Changes to a minibinder against a mycobacterial FAS1-like dehydratase domain

The target was a FAS1-like dehydratase domain-containing protein from Mycobacteroides.

Target sequence: MPISPDLIGTHHRYPSTYVVGREKIRELSLAIQNHHPAHHSLPAASALGHDELVIPPTFLCILGYAAQKWFLQHCGIAINDKKIAQVDQQFTMLRPILTGDVLHCEVHMHDIRTAFGADIVTTKNVITTDDGTVVQHGYTTLMGHTGDEPGFTQTHS

Starting binder: MSEDRVTIEVERDGNTIRVRPIRIRGKPPFIEIHSEQDPDGDVTVFVNGKRVIVNPDDPRVEVTV

Folding the sequences together gives this model.
């Protein structure tokens, strides 16, 4: 059964906040093999004009994925992680995200379609600081086959 | 014997980075963008866990997955 397109335009604020820490920046950067000095060294970040370590954009993929899964579940949609492909991503970085920032995420159901035996769901994440400044937004498109072990399952109460 | 392949296109326009498949042969991939916040950096992309560095000036890469 296809995911209802009536969900397009639904939006919810993820209830948890995330505080950006230096060690988490370093851990993520090492895990993805990103050795750019601005993520690892205060003097290097300062040489580029930043007051603190700068996060790689993929840091927000982690926050965004948690928020996205929560959002979809709130819409009655469960993800089977083993059956989901991620086939499109776009990020717009409006200002650097630094150690000490407190981040909030609002998720929007941007698009839902069915093609080639798959559900295709695009969400938009809007990342803000405590003062309401938008620091990043991004679109992520997930694709889940509709067959016997589907990537997306509608939950019923 | 055929292998699953995807051609990805990276677009970097100022502060915006996008990665999308423009041709898929086989199963759709899991694509993740990893990049610096500096606007002139190469884009690191993971395709099914395989790390690919893409220069925005040569933005299309075929990846065997």
């Amino acid at each position: 059964m296809p995911i209802s397109p009536d969900l397009i335009g639904t939006h919810h604020r993820y209830p948890s906040t995330y505080v950006v820490g230096r060690e988490k920046i370093r851990e993520l950067s090492l895990a993805i093999q990103n050795h750019h000095p601005a993520h690892h060294s205060l003097p290097a970040a300062s040489a580029l004009g930043h007051d603190e370590l700068v996060i790689p954009p993929t840091f927000l993929c982690i926050l965004g994925y948690a928020a996205q899964k929560w959002f979809l579940q709130h819409c009655g949609i469960a993800i089977n992680d083993k059956k989901i492909a991620q086939v499109d991503q776009q990020f717009t970085m409006l200002r650097p995200i630094l150690t000490g920032d407190v981040l909030h995420c609002e998720v929007h159901m941007h698009d839902i379609r069915t093609a080639f035996g798959a559900d295709i769901v695009t969400t938009k994440n809007v990342i803000t600081t405590d003062d309401g400044t938008v620091v990043q937004h991004g679109y992520t498109t997930l694709m889940g086959h509709t067959g016997d072990e589907p990537g997306f399952t509608q939950t019923h109460s | 014997m055929s292998e699953d392949r995807v051609t990805i296109e990276v677009e970097r326009d100022g502060n915006t980075i996008r990665v999308r498949p423009i041709r898929i042969r086989g199963k759709p991939p899991f694509i993740e963008i990893h990049s610096e916040q500096d606007p002139d950096g190469d884009v690191t992309v993971f395709v099914n866990g395989k790390r690919v560095i893409v220069n925005p000036d040569d933005p299309r890469v075929e990846v065997t997955v």

All structures and binding effects here were predicted by a model, and experiments might show something different.

1. With p.Pro21Val + p.Phe30His, predicted affinity increased, and this variant became the working design. In the binder's second strand, Pro21 had only rested against target Val87. Valine kept that contact and added a backbone hydrogen bond, plausibly because it has the amide hydrogen that proline lacks. Binder loop residue 30 moved from packing on target Ile84, Ala85 and Gln86 to touching Lys82 and hydrogen bonding to the backbone of Asp81 and Ile84.

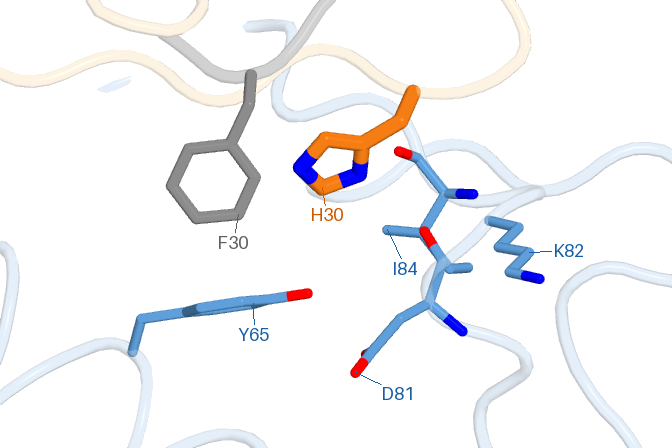
The p.Phe30His change near target Tyr65, Asp81, Lys82 and Ile84, with the old binder laid onto the new pose (old side chain gray, new one orange, target residues blue). The close-ups each come from a single predicted structure, whose polar contacts are dashed; the description keeps to bonds found in a majority of the models.

2. The variant p.Asn15Phe + p.Pro29Gln was predicted to be tolerated but was not carried forward. Binder loop residue 15 lost its side-chain hydrogen bond to target Met93 while keeping the backbone pairing and packing, so the main chain seemed to matter more there. Gln29, like the proline, only grazed the target loop from Lys82 to Ile84.

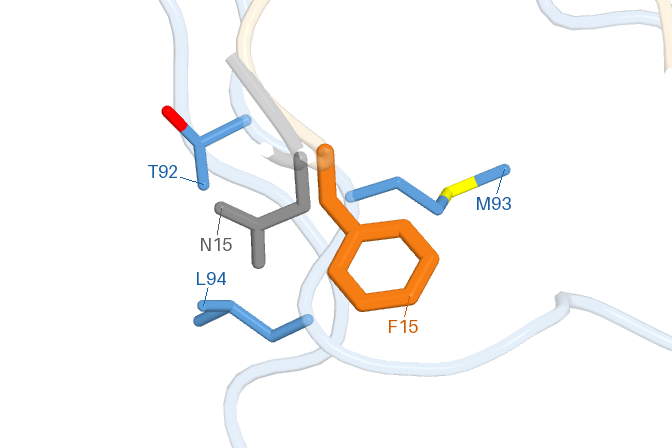
The p.Asn15Phe change beside target Thr92, Met93 and Leu94.

3. Predicted affinity fell sharply with p.Arg20Tyr + p.Glu32Gln. Binder Arg20 had lain against target Asp88, while Glu32, in the third strand, had hardly reached target Gln86. The variant could not be placed reliably, so its contacts were unknown, but removing a positive charge beside an aspartate was a plausible cause.

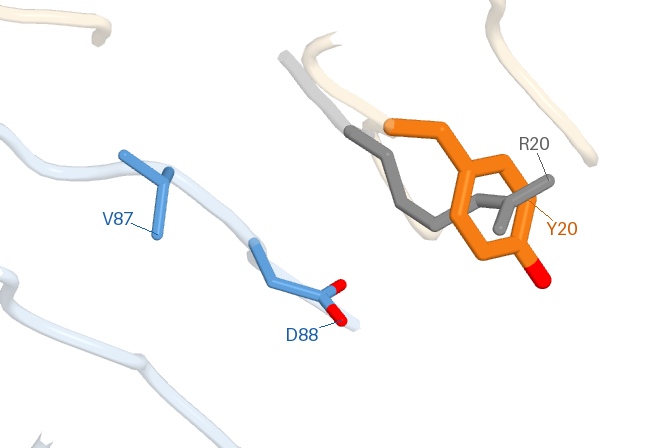
The p.Arg20Tyr change near target Val87 and Asp88, with the variant laid onto the earlier design's pose.

4. Combining p.His30Phe + p.Pro39Ile left predicted affinity about level, and the working design stood. Phe30 still touched target Lys82 but could not make the histidine's hydrogen bonds. In another binder loop, Ile39 kept proline's contact with target His36 and added Leu48. Since the phenylalanine returned at no evident cost, Val21 probably explained more of the first gain, although Ile39 could have masked a loss.

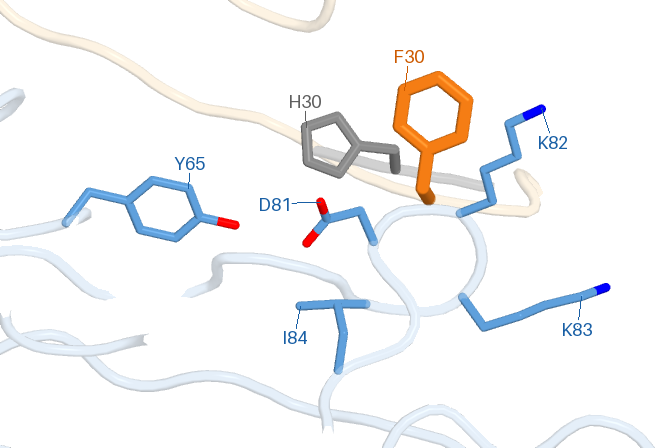
The p.His30Phe change among target Tyr65, Asp81, Lys82, Lys83 and Ile84.

5. The third-strand pair p.Ile33Phe + p.Glu36Ser was predicted to be neutral and was set aside. Phe33 spread across target Gln86, Asp88 and Gln89 but lost isoleucine's backbone hydrogen bond to Gln89. Ser36 gave up glutamate's contacts with target Asn34, Pro56 and Pro57, and held only Thr58. Either the gains and losses cancelled or neither side chain was critical.

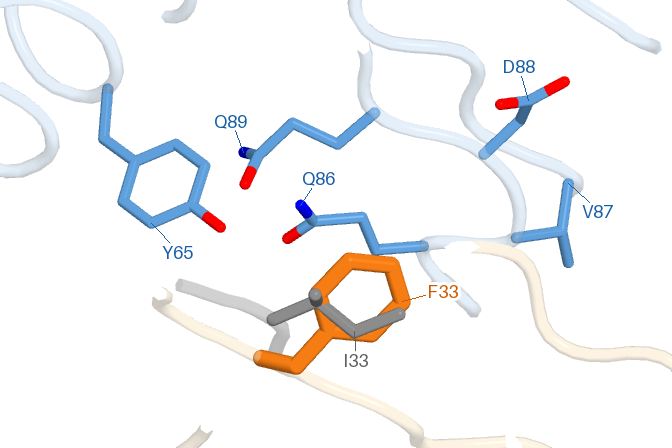
The p.Ile33Phe change with target Tyr65 and Gln86 to Gln89.

6. The changes p.Val19Tyr + p.Ile33Thr were predicted to be severely damaging. Binder Tyr19 retained valine's backbone pairing with target Gln89 and added packing on Gln89 and Phe91, whereas Thr33 lost both its packing and its backbone hydrogen bond with Gln89. The extra contact did not rescue the variant, and a large ring may have been awkward where the two strands met.

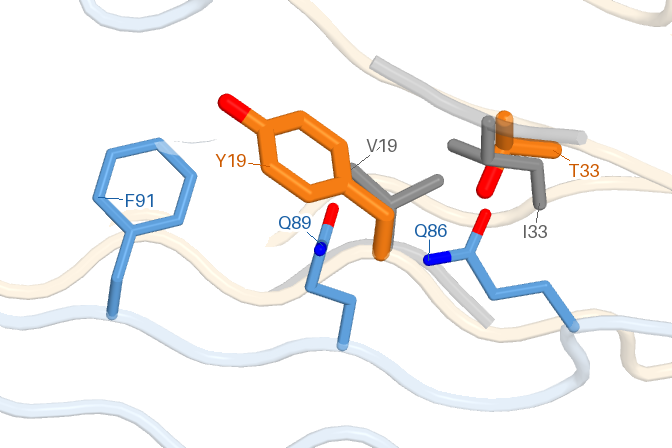
The p.Val19Tyr + p.Ile33Thr changes near target Gln86, Gln89 and Phe91.

7. A large decrease in predicted affinity followed p.Thr16Arg + p.Val21Arg. Binder Thr16 had packed on target Gln90 and hydrogen bonded to Thr92, and Val21 had paired with Val87. No trustworthy pose emerged for the variant. Both changes replaced compact, strand-favoring residues with long charged ones, and either could have disturbed the pairing.

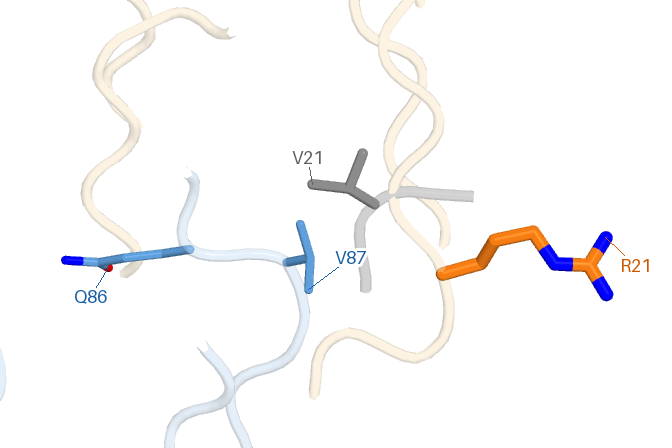
The p.Val21Arg change near target Gln86 and Val87, with the variant laid onto the earlier design's pose.

8. Predicted affinity hardly moved with p.Val19Thr + p.Glu32Lys, which was not retained. Binder Thr19, nearly the same shape as valine, preserved the backbone pairing with target Gln89. Lys32 only brushed target Asp81 and Gln86, so charge at this binder position appeared to count for little.

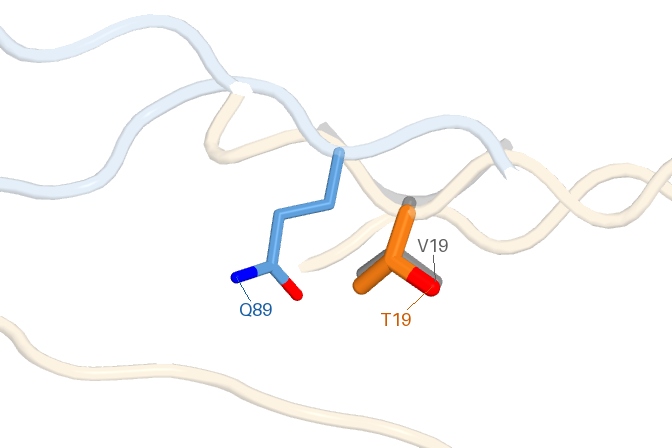
The p.Val19Thr change opposite target Gln89.

9. For p.Arg20Tyr + p.Glu32Asp, the predicted loss of affinity was large. Binder Arg20 was again removed from beside target Asp88, and again the complex could not be modelled with confidence. Glu32 had made little contact and had already accepted lysine, which pointed toward the shared Tyr20, though that change was never tested alone.

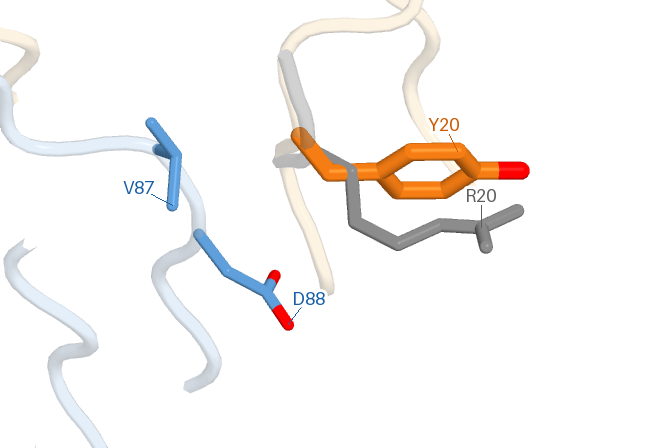
The p.Arg20Tyr change beside target Val87 and Asp88.

10. The variant p.Ile33Leu + p.Ser35Met was predicted to be tolerated, leaving the working design unchanged. Binder Leu33 kept the backbone hydrogen bonds to target Gln86 and Gln89 and packed on both. Met35 exchanged serine's backbone hydrogen bond to target Thr58 for packing on Phe91. Elsewhere, binder His34 lost contact with target Ile62, perhaps offsetting any benefit.

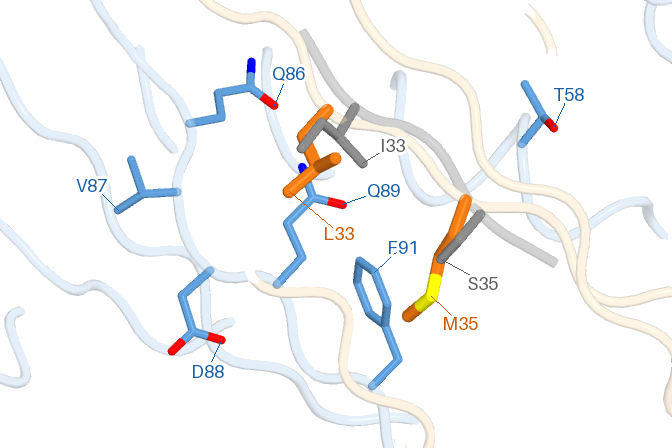
The p.Ile33Leu + p.Ser35Met changes with target Thr58, Gln86 to Gln89 and Phe91.

11. Introducing p.Arg18Ile + p.Arg51Asp decreased predicted affinity steeply. Binder Ile18 still packed on target Gln90 but lost arginine's salt bridge to Asp88. In the binder's fifth strand, Asp51 no longer reached target Gln33. Binder Arg20 took up a salt bridge with Asp88, but this evidently did not make up for the two changes.

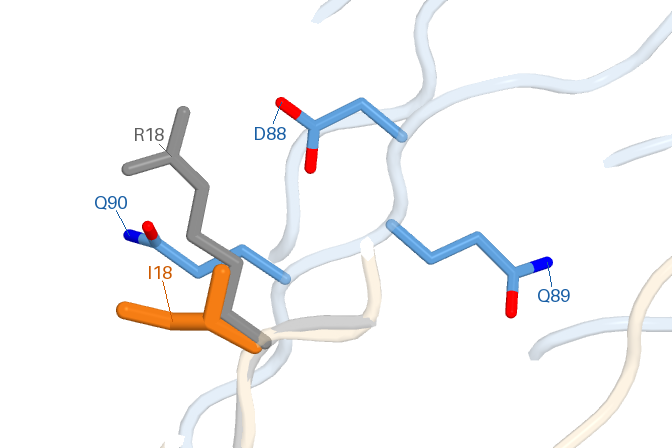
The p.Arg18Ile change facing target Asp88, Gln89 and Gln90.

12. No clear shift in predicted affinity came from p.Ile24Tyr + p.Ile33Ser, and neither change was kept. Ile24, in the binder's second strand, had scarcely touched target Met143, whereas tyrosine packed on Ala85. Binder Ser33 traded packing on target Gln89 for a hydrogen bond to it, and its backbone now bonded to Thr58. Position 33 thus did not seem to require a hydrophobic side chain.

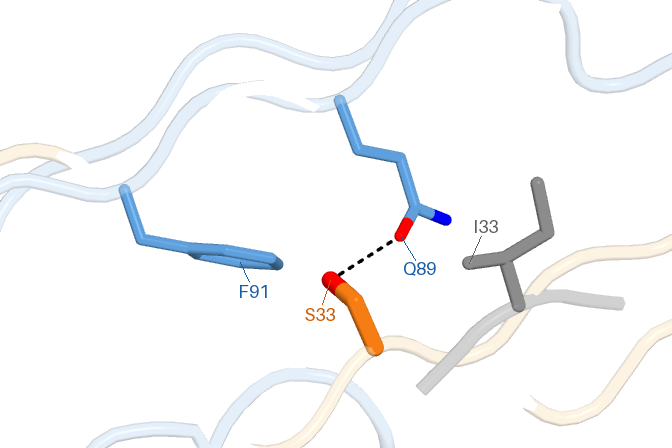
The p.Ile33Ser change near target Gln89 and Phe91, with the old binder laid onto the new pose.

13. The pair p.Val19Phe + p.Glu36Lys was predicted to be highly damaging. Binder Phe19 kept the backbone pairing and packed on target Gln89. Lys36 lost glutamate's hydrogen bonds to target Asn34 and Thr58 and its packing on Pro56 and Pro57, merely touching Asn34. A second poor result with a ring at position 19 suggested a size limit, though the charge reversal may also have contributed.

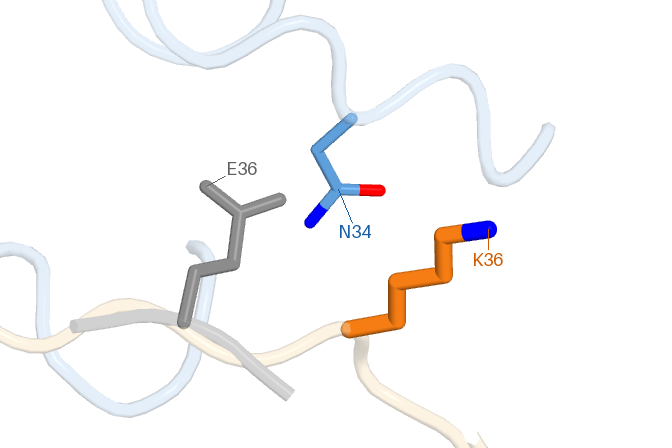
The p.Glu36Lys change near target Asn34, with the old binder laid onto the new pose.

14. Predicted affinity decreased with p.Arg18His + p.Glu32Asp. Binder His18 packed on target Asp88 and Gln90 and hydrogen bonded to Asp88, while Asp32 gained a hydrogen bond to target Gln86. A mostly neutral histidine was probably a poor substitute for arginine's salt bridge.

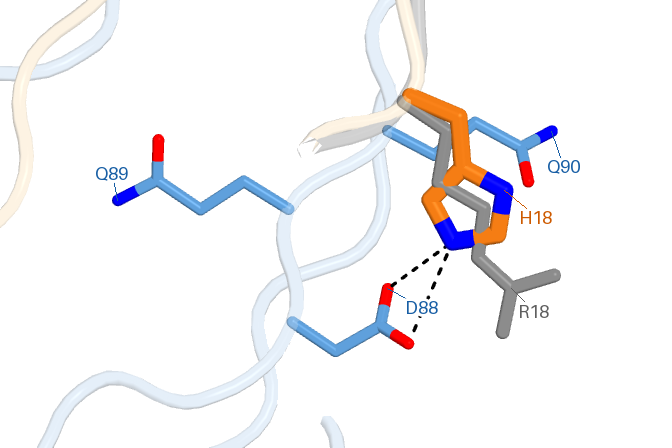
The p.Arg18His change with target Asp88, Gln89 and Gln90.

15. Together, p.Arg18Tyr + p.Ile33Val lowered predicted affinity. Binder Tyr18 packed on target Gln90 without engaging Asp88, and binder Arg20 also lost its contact with that aspartate. Val33 shifted from target Gln86 and Gln89 toward Thr58 and Phe91. All three replacements of Arg18 had broken the salt bridge and fared worse, implicating that interaction even though each had a companion change.

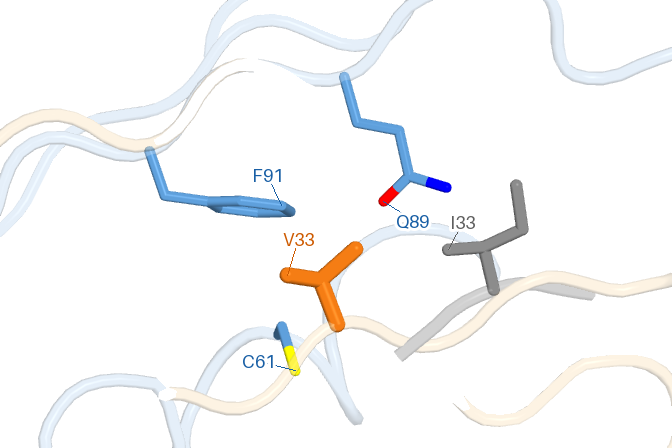
The p.Ile33Val change near target Cys61, Gln89 and Phe91, with the old binder laid onto the new pose.

16. The variant p.Pro29Asp + p.Glu32Phe was predicted to be advantageous and became the working design. Both binder positions had previously made only glancing contact. Asp29 now formed a salt bridge with target Lys83, and Phe32 packed among target Tyr65, Asp81, Ile84 and Gln86. The ring seemed to suit a partly hydrophobic patch that polar side chains had left largely unused, but the two contributions could not be separated.

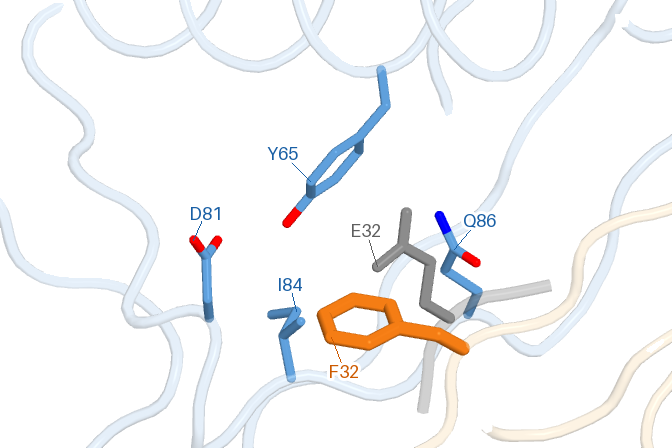
The p.Glu32Phe change among target Tyr65, Asp81, Ile84 and Gln86.

17. Against that design, p.Val19Leu + p.Phe32Met decreased predicted affinity. Binder Met32 still reached target Tyr65 and Gln86 but not Asp81 or Ile84, suggesting that a flexible chain covered the patch less well than a ring. Leu19 kept the backbone pairing with target Gln89, yet it was another larger residue at that position and may have shared the blame.

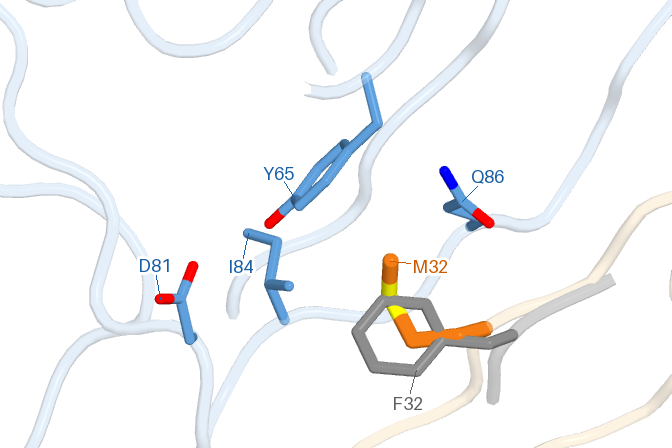
The p.Phe32Met change with target Tyr65, Asp81, Ile84 and Gln86.

18. Predicted affinity rose with p.His34Met + p.Ser35His, and both changes were kept. Binder His34 had packed only on target Thr58, whereas methionine also reached Cys61 and Ile62, a largely nonpolar helical surface likely to suit it. Binder His35 lost serine's backbone hydrogen bond to Thr58, kept the hydrogen bond to target Gln89 and added packing on Gln89 and Phe91. Either or both could have produced the gain.

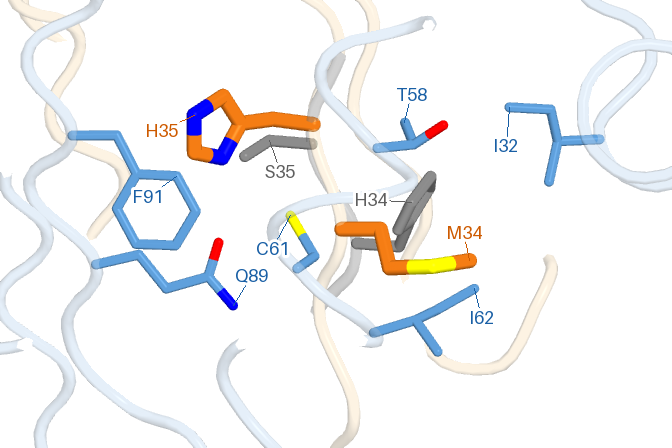
The p.His34Met + p.Ser35His changes with target Ile32, Thr58, Cys61, Ile62, Gln89 and Phe91.

The best design carried p.Pro21Val + p.Pro29Asp + p.Phe30His + p.Glu32Phe + p.His34Met + p.Ser35His. Its interface was modelled with confidence, and its predicted affinity was far above that of the starting binder.

Final binder: MSEDRVTIEVERDGNTIRVRVIRIRGKPDHIFIMHEQDPDGDVTVFVNGKRVIVNPDDPRVEVTV

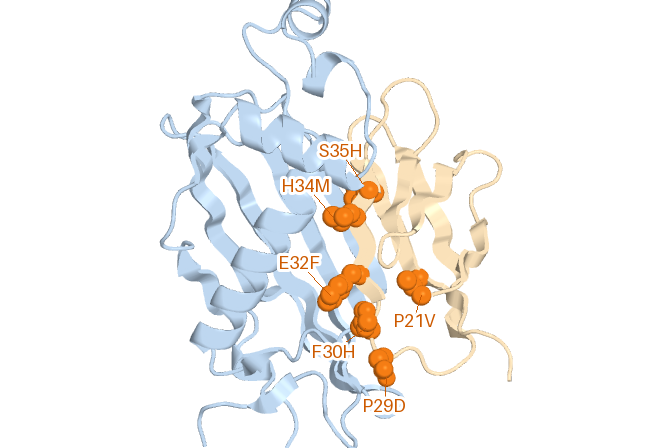
The whole final complex, with the target pale blue, the binder pale orange and the side chains that differ from the start as orange spheres.

Overall, the predictions favored a binder that paired its backbone with the target strand from Val87 to Met93, through binder residues 15, 17, 19 and 21, and with target Ile84 and Gln86 through residue 31. They favored compact, branched side chains at binder positions 19 and 21, and arginines at 18 and 20 facing target Asp88. Further gains came with aspartate at 29 beside target Lys83, an aromatic ring at 32 against Tyr65 and Ile84, methionine at 34 on the Thr58 to Ile62 helix, and histidine at 35 against Gln89 and Phe91. Binder positions 15, 30 and 33 appeared more permissive. With the caveat that every change was tested in a pair, the predictions argued against replacing Arg18 or Arg20, enlarging residue 19, or putting arginines at 16 and 21 together.